User: The target is an S-protein homolog from Linum tenue, possibly just one domain of it, and the binder is a 120-residue nanobody.

Target sequence: MFLACIVIMNDVVKADSRDGIFPTKKMVMIGNALGGNVQLKAHCKSRDDDLGVRVLGPGQEFHFKFWTSMLFTTVFYCSFEWLGSGGLHWYDVYDDNRDF

Starting nanobody: QVQLQESGGGLVQPGGSLRLSCAASGLIGSIVAMSWYRQAPGKERELVATTLVDSDNPQYADSVKGRFTISRDNAKNTVSLQMNSLKPEDTAVYYCNLIAENGTNYKEYWGQGTQVTVSS

Co-folded model of the target and the binder:
């Protein structure tokens, strides 16, 4: 039984324009908070980018940064797999409509 | 350019042992994770054993704990799976999986698979 899930934190990198509409830089952090010393395999991508496959040991994290779309269409999604997961579990880790 | 060569599969009676090997050549980076998967007829591919290179903390599916041992030889870029006390339910095609890092690039490599058949 797993006691935790993946925690996603957005981070806003400051924009330098006072009056313009500029893309916002975002950061998504994905950490392995699974119990039982279980390793987490994550494969994250968007429509245009494939961030590659990562394997995280207990308590390990990775992050990625990106500029948001001016049309609010940016989505990053990841598959997650671990021993006992029964296959891949998909999650939208960032969605402009949800997280901007 | 990157090639994974698997060996060691075959036919064995229940209770027997096999040792699978997977040798990597042509890698342009550092291996960060090594895994074995298997796929039995009519079933989805499942993770059997995995280890991170830097943590030396191998992990195993419950169905194989105590019977299978993953190991590596970093000098030869080889990962092995020692399979003891084999059961008919271990019959499957076994796949080697490596994840390598080159700077900020992470790439996943799969072997072609090797058949293990355990029959009474």
């Amino acid at each position: 039984m797993f006691l935790a899930c993946i925690v996603i934190m957005n981070d806003v990198v400051k924009a330098d324009s006072r009056d313009g509409i500029f893309p916002t830089k975002k950061m998504v952090m994905i950490g392995n908070a699974l119990g039982g010393n279980v390793q987490l395999k994550a494969h994250c991508k968007s429509r245009d980018d494939d961030l590659g496959v990562r394997v995280l040991g207990p308590g390990q994290e990775f992050h990625f940064k990106f500029w948001t779309s001016m049309l609010f269409t940016t989505v990053f999604y990841c598959s997650f797999e671990w021993l006992g997961s029964g296959g891949l579990h998909w999650y939208d880790v960032y969605d402009d409509n949800r997280d901007f | 350019q990157v090639q994974l060569q698997e060996s060691g599969g075959g036919l064995v009676q229940p209770g027997g042992s096999l040792r699978l090997s997977c040798a990597a050549s042509g890698l342009i980076g550092s291996i960060v994770a090594m895994s074995w998967y298997r796929q039995a007829p009519g079933k989805e591919r499942e993770l059997v054993a995995t280890t991170l290179v830097d943590s030396d903390n191998p992990q195993y599916a419950d169905s194989v704990k105590g019977r299978f041992t993953i190991s590596r030889d970093n000098a030869k870029n080889t990962v092995s799976l020692q399979m003891n006390s084999l059961k008919p339910e271990d019959t499957a095609v076994y796949y080697c999986n490596l994840i390598a890092e080159n700077g900020t690039n992470y790439k996943e490599y799969w072997g072609q698979g090797t058949q293990v058949t355990v029959s009474s």

Which part of the target matters here?

Reply: The site consists mostly of strands, with short adjoining loops, and covers target residues N37 to K41, D49 to P58, Q60, and E81 to L83. Numbering is sequential along each chain, with no antibody scheme. All structures and binding effects here are computed, not measured, however plausible they seem.

User: What does L52I/S55L do in the nanobody's CDR2?

Reply: The starting design has no reliable placement on the target, so neither old residue has contacts to report. The candidate is predicted to bind better and becomes the template, the design that further substitutions build on. I52 rests against target Q39, V55 and L56, while L55 only grazes target G57 and Q60. Isoleucine's shape may suit this partly hydrophobic patch, but the two effects cannot be separated.

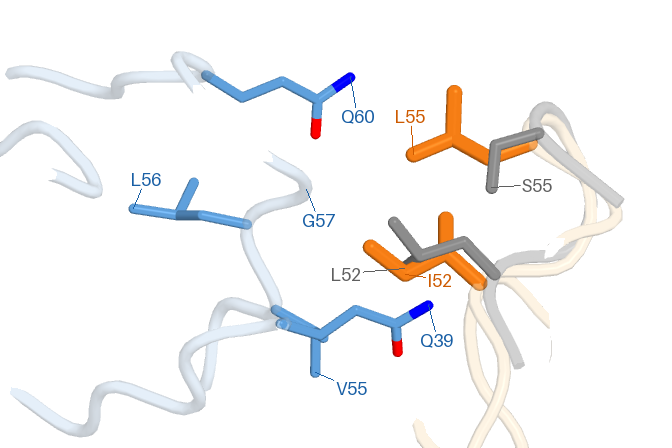
L52I/S55L beside target Q39, V55, L56, G57 and Q60, with old side chains gray, new ones orange and target residues blue. Throughout, dashed lines are the polar contacts of just the one model drawn; some don't hold up in repeat predictions, and the text doesn't count them.

User: What about I52V/N105K?

Reply: I52 sits against target Q39, V55 and L56, and N105 in CDR3 brushes target D50, L51 and G52. The modelled interaction gets far weaker, with no dependable binding position. Valine's missing carbon could loosen the packing, though the lysine may also contribute.

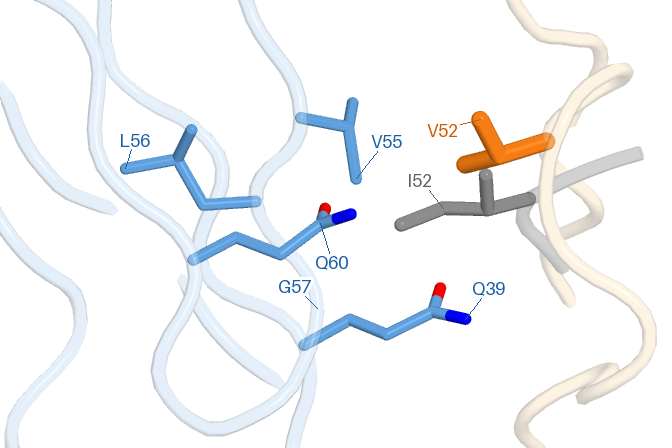
I52V with target Q39, V55 and L56.

User: How does A33M fare?

Reply: A33 in CDR1 lies against target V55. This candidate comes out behind in the prediction and cannot be placed with confidence. Alanine already reaches the target, so there is probably little room for a longer side chain.

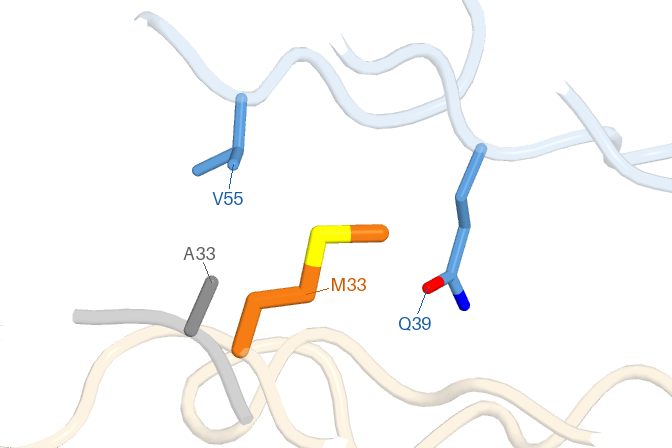
A33M with target Q39 and V55.

User: And T50L?

Reply: T50 in CDR2 makes only glancing contact with target Q39 and L83. With leucine the modelled interaction gets stronger, and T50L joins the template. L50 meets target V55. Elsewhere, binder L47 gains contact with target W82, and binder N97 and N105 gain hydrogen bonds to target K41 and the D50 backbone, respectively. A larger hydrophobic side chain plausibly fills space that threonine leaves open.

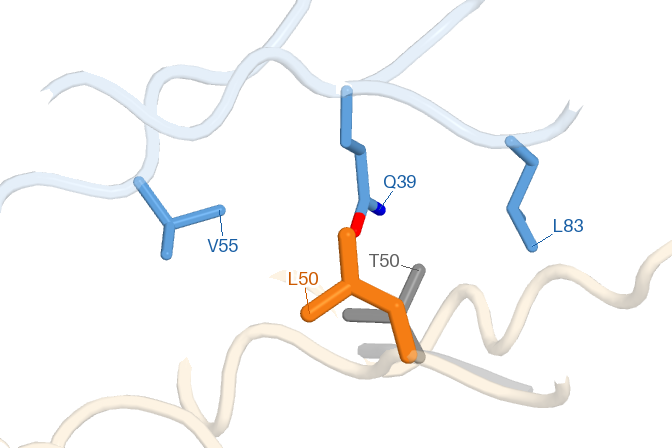
T50L with target Q39, V55 and L83.

User: What happens with L50F/I52R?

Reply: Both old residues touch target V55, and I52 also meets target Q39 and L56. The pair is predicted to bind far worse, and no reliable complex emerges. Burying arginine's charge against valine and leucine is a likely cost, while phenylalanine's own effect is unresolved.

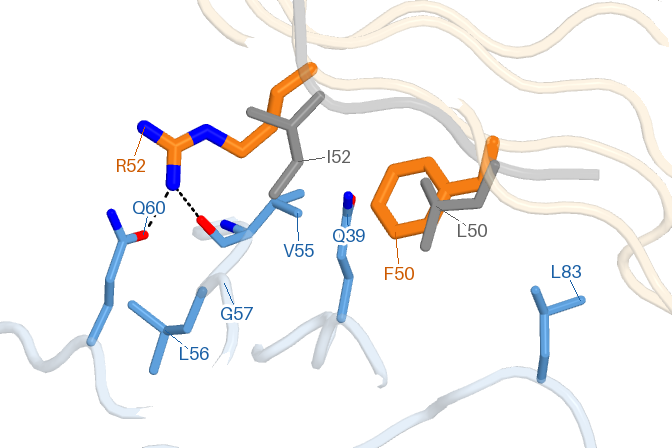
L50F/I52R with target Q39, V55, L56 and L83.

User: What does Y106V do in CDR3?

Reply: Y106 forms a backbone-to-backbone hydrogen bond with target V53 and lies against target R54. Valine comes out behind in the prediction. It only skims those two residues, and binder N105 loses its bond to the target D50 backbone and its packing against L51. A flat ring probably supports this stretch against the arginine better than a short, branched side chain.

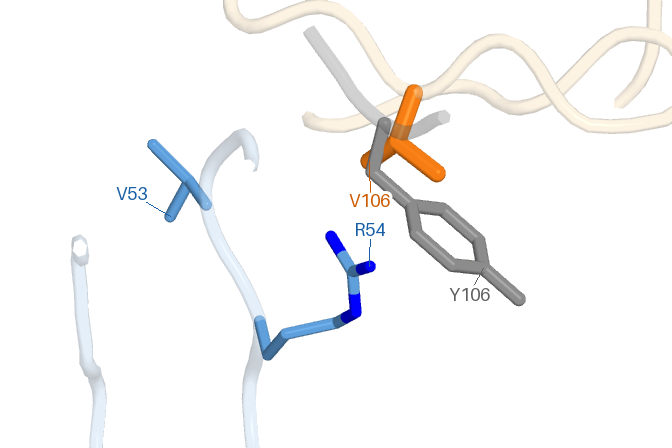
Y106V with target V53 and R54.

User: How about S35E/I52Y?

Reply: S35 in CDR1 just reaches target K41, and I52 occupies the target's Q39, V55 and L56 patch. The prediction puts this candidate far behind, without a trustworthy placement. Glutamate could in principle pair with the lysine, but either new side chain may be too large for its space.

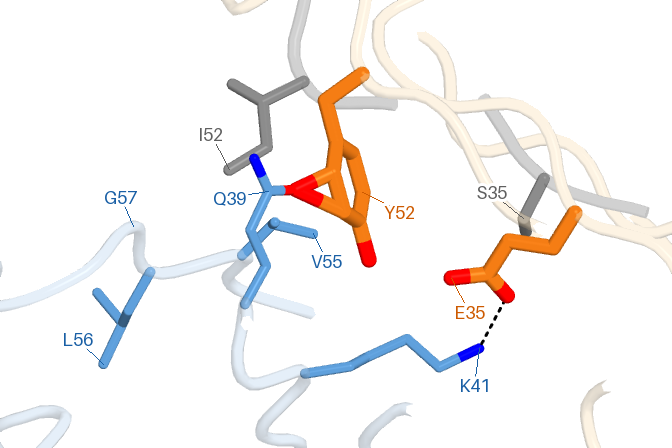
S35E/I52Y with target Q39, K41, V55 and L56.

User: And N105W?

Reply: In the current template, N105 hydrogen-bonds to target R54 and the backbones of D50 and L51, and also leans on L51. Tryptophan is predicted to bind worse. It lies against target L51 and R54 without those bonds, while binder L50 gains contact with target Q39. In this setting, the added bulk seems a poor exchange for polar contacts.

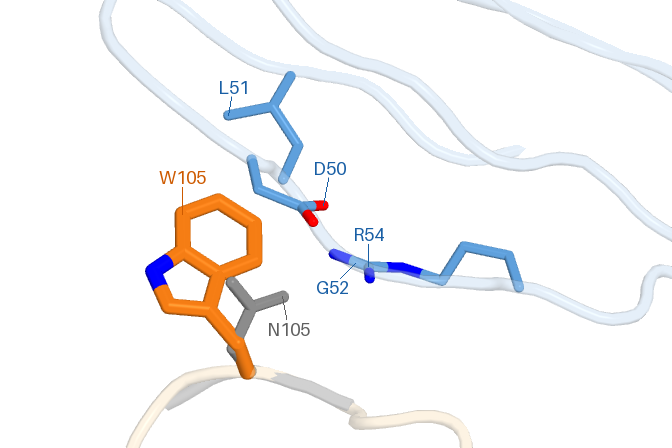
N105W with target D50, L51, G52 and R54.

User: What does Y106H change?

Reply: Y106 has its backbone bond to target V53 and its contact with target R54. Histidine comes out ahead in the prediction and is carried forward. It keeps both interactions and adds a hydrogen bond to R54, although binder N105 loses its hold on target D50 and L51. The likely advantage is a ring that can both lie against arginine and accept a hydrogen bond from it.

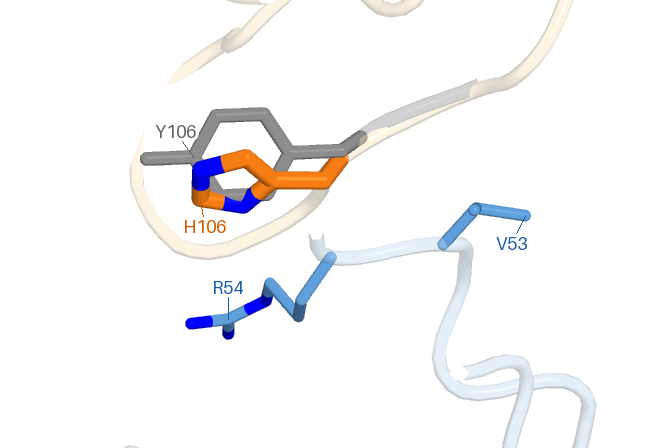
Y106H with target V53 and R54.

User: What about I52V/Q59F?

Reply: I52 contacts target Q39, V55 and L56. Binder Q59, in CDR2, hydrogen-bonds to the target backbone at N37 and Q39 and rests against Q39 and L83. The modelled interaction gets far weaker, and the nanobody sits elsewhere, with V52 on target V7 and F59 among target M27, M29, H63 and K65. Phenylalanine cannot make glutamine's side-chain hydrogen bonds and valine offers less surface, so both may undermine the original arrangement.

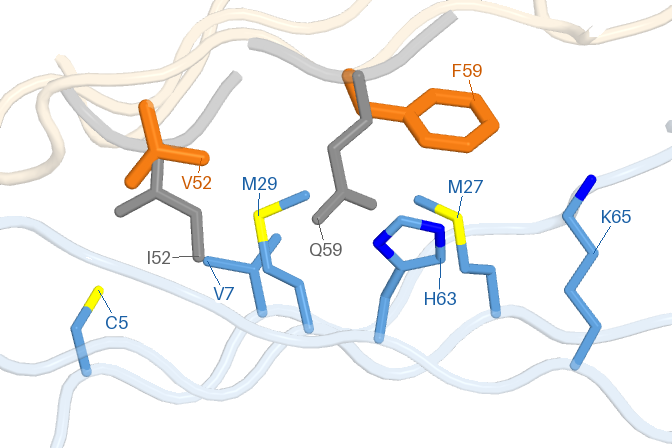
I52V/Q59F with target V7, M27, M29, H63 and K65, the template overlaid on the candidate.

User: How does N105R fare?

Reply: N105 now has no consistent contact with the target. The candidate is predicted to bind worse. Arginine finds no steady partner either, and binder L47 loses contact with target E81. The local contacts do not explain this result.

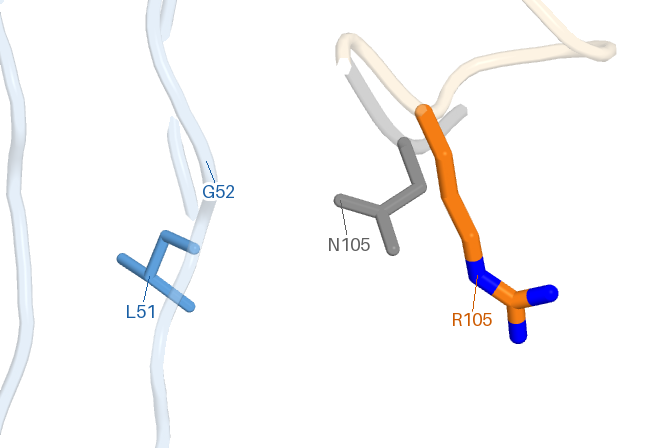
N105R with target L51 and G52.

User: What happens with T51R/I99V?

Reply: T51 in CDR2 grazes target Q39, and I99 in CDR3 sits on target V53. The modelled interaction gets stronger, so both substitutions enter the template. R51 and V99 make much the same contacts as their predecessors, while binder S35 gains a hydrogen bond to target K41. The smaller valine might let the surfaces settle closer, but neither substitution can be credited alone.

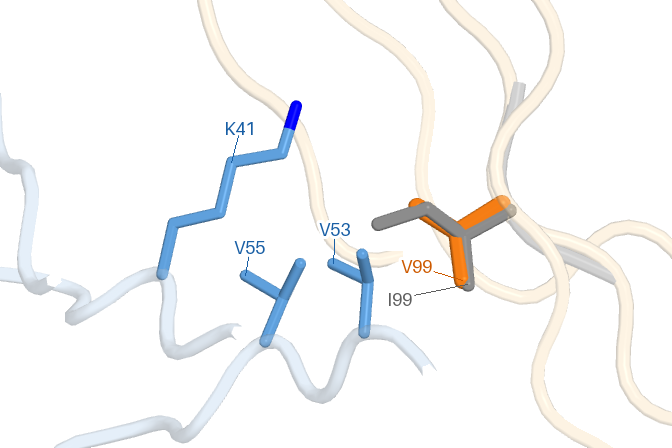
I99V with target K41, V53 and V55.

User: And A33L/N97Q/V99H/H106Y?

Reply: A33 touches target V55, N97 hydrogen-bonds to target K41, V99 touches target V53, and H106 bonds to target V53 and R54. This candidate falls far behind in the prediction, with no credible placement. All four side chains grow, so crowding is a reasonable guess, though no single cause is isolated.

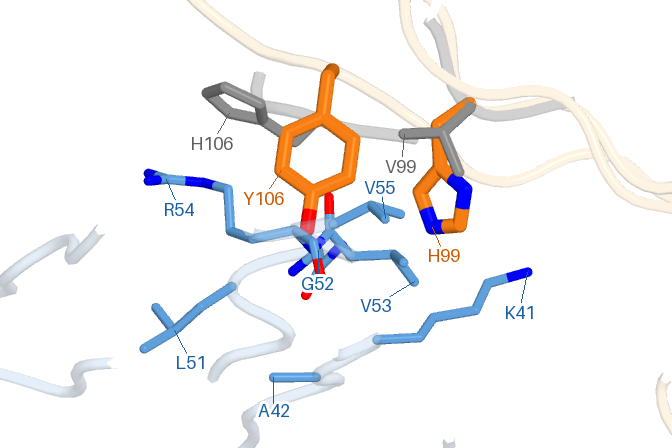
V99H/H106Y overlaid on the template's pose, with target K41, V53, R54 and V55.

User: What does A33V/H106E do?

Reply: A33 meets target V55, while H106 pairs with the target V53 backbone and both touches and hydrogen-bonds to target R54. The candidate is predicted to bind far worse. V33 keeps its contact and E106 its backbone bond, but glutamate does not engage R54 despite its opposite charge. Binder S35, L47 and L50 lose their links to target K41, E81 and L83, respectively, although binder N105 regains its bond to the target D50 backbone. Losing the ring and enlarging position 33 may together shift the interface.

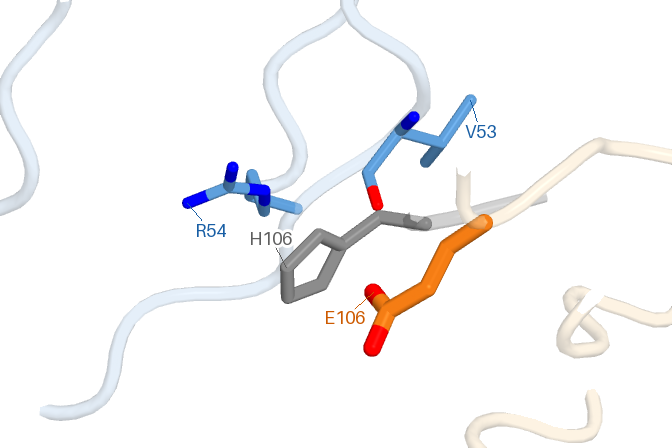
H106E with target V53 and R54.

User: How about S35L/N57K/Q59R/E108Q?

Reply: S35 hydrogen-bonds to target K41, and E108 in CDR3 forms a salt bridge with that lysine while touching target V53. Binder N57 bonds through its backbone to target Q39. Binder Q59 bonds to the target backbone at N37 and Q39 and contacts V38, Q39 and L83. The modelled interaction becomes far weaker, leaving no reliable complex. Disturbing two of the lysine's partners while adding positive charge may break up the polar network, but the individual effects are unknown.

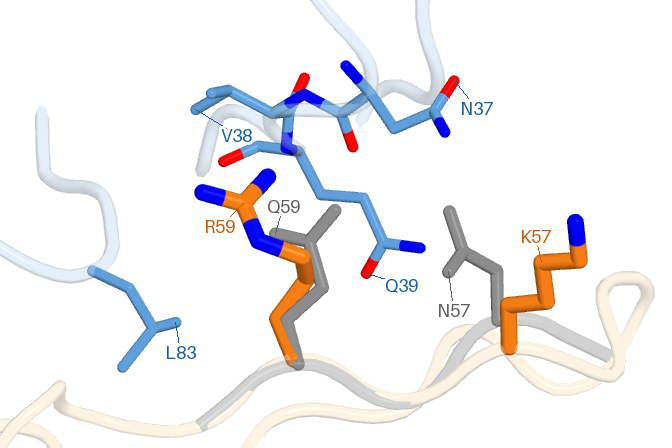
N57K/Q59R overlaid on the template's pose, with target N37, V38, Q39 and L83.

User: What about L50F/R51N/N105R/E108D?

Reply: L50 rests on target V55 and L83, R51 brushes target Q39, and N105 has no steady partner. E108 pairs with target K41 and touches target V53. The candidate comes out ahead in the prediction and becomes the template.

F50 spreads across target Q39, L40, K41, V55 and L83, while N51 still only brushes Q39. R105 forms a salt bridge with target D49, bonds to the D50 backbone and lies against L51. D108 keeps the contact with target V53 but loses the salt bridge. Binder L47 and Q59 lose contact with target E81 and L83, respectively, and H106 loses its hydrogen bond to target R54.

Broader packing and the new charge pair may outweigh these losses, although no substitution is isolated. N105R alone and L50F alongside I52R both come out behind, which suggests that the accompanying residues matter.

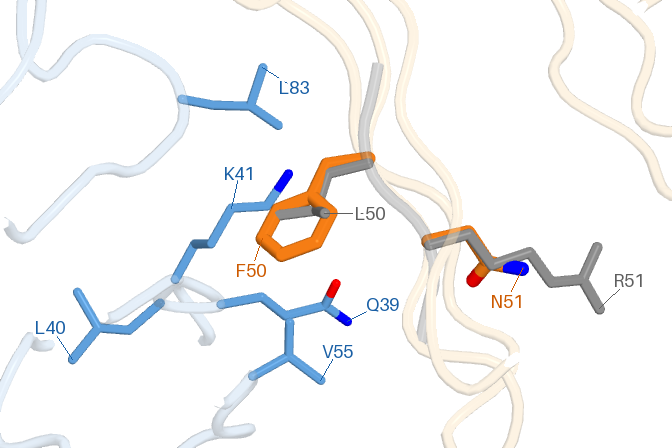
L50F/R51N with target Q39, L40, K41, V55 and L83.

User: Which design is best overall?

Reply: This last template is. It is predicted to bind far better than the starting nanobody, with a confidently modelled interface, and carries T50F/T51N/L52I/S55L/I99V/N105R/Y106H/E108D.

Final sequence: QVQLQESGGGLVQPGGSLRLSCAASGLIGSIVAMSWYRQAPGKERELVAFNIVDLDNPQYADSVKGRFTISRDNAKNTVSLQMNSLKPEDTAVYYCNLVAENGTRHKDYWGQGTQVTVSS

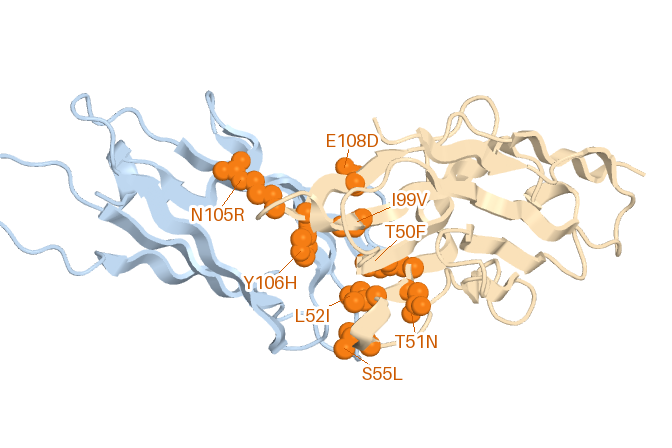
The whole final complex, with the target pale blue, the binder pale orange and side chains that differ from the start as orange spheres.

User: What does this target want from a binder?

Reply: The predictions favor closely fitted hydrophobic contacts around target V53, V55 and L83. On the binder, that means a small alanine at 33, leucine or phenylalanine at 50, isoleucine at 52 and a compact aliphatic residue at 99.

They also favor polar partners around that patch. Binder S35, Y37 and N97 hydrogen-bond to target K41, and binder N57 and Q59 hold the target loop from N37 to Q39. The framework contributes too, with Y37 also bonding to target E81 and L47 covering target W82 and L83. In CDR3, position 106 pairs with the target V53 backbone and does best with a ring, histidine ahead of tyrosine. Arginine at 105 can reach target D49, but does so only in the final combination.

The predictions argue against methionine at 33, tryptophan at 105 and valine at 106. Every candidate that replaces binder I52, S35 or Q59 also falls far behind, though always with other substitutions present, so keeping those residues is the cautious choice.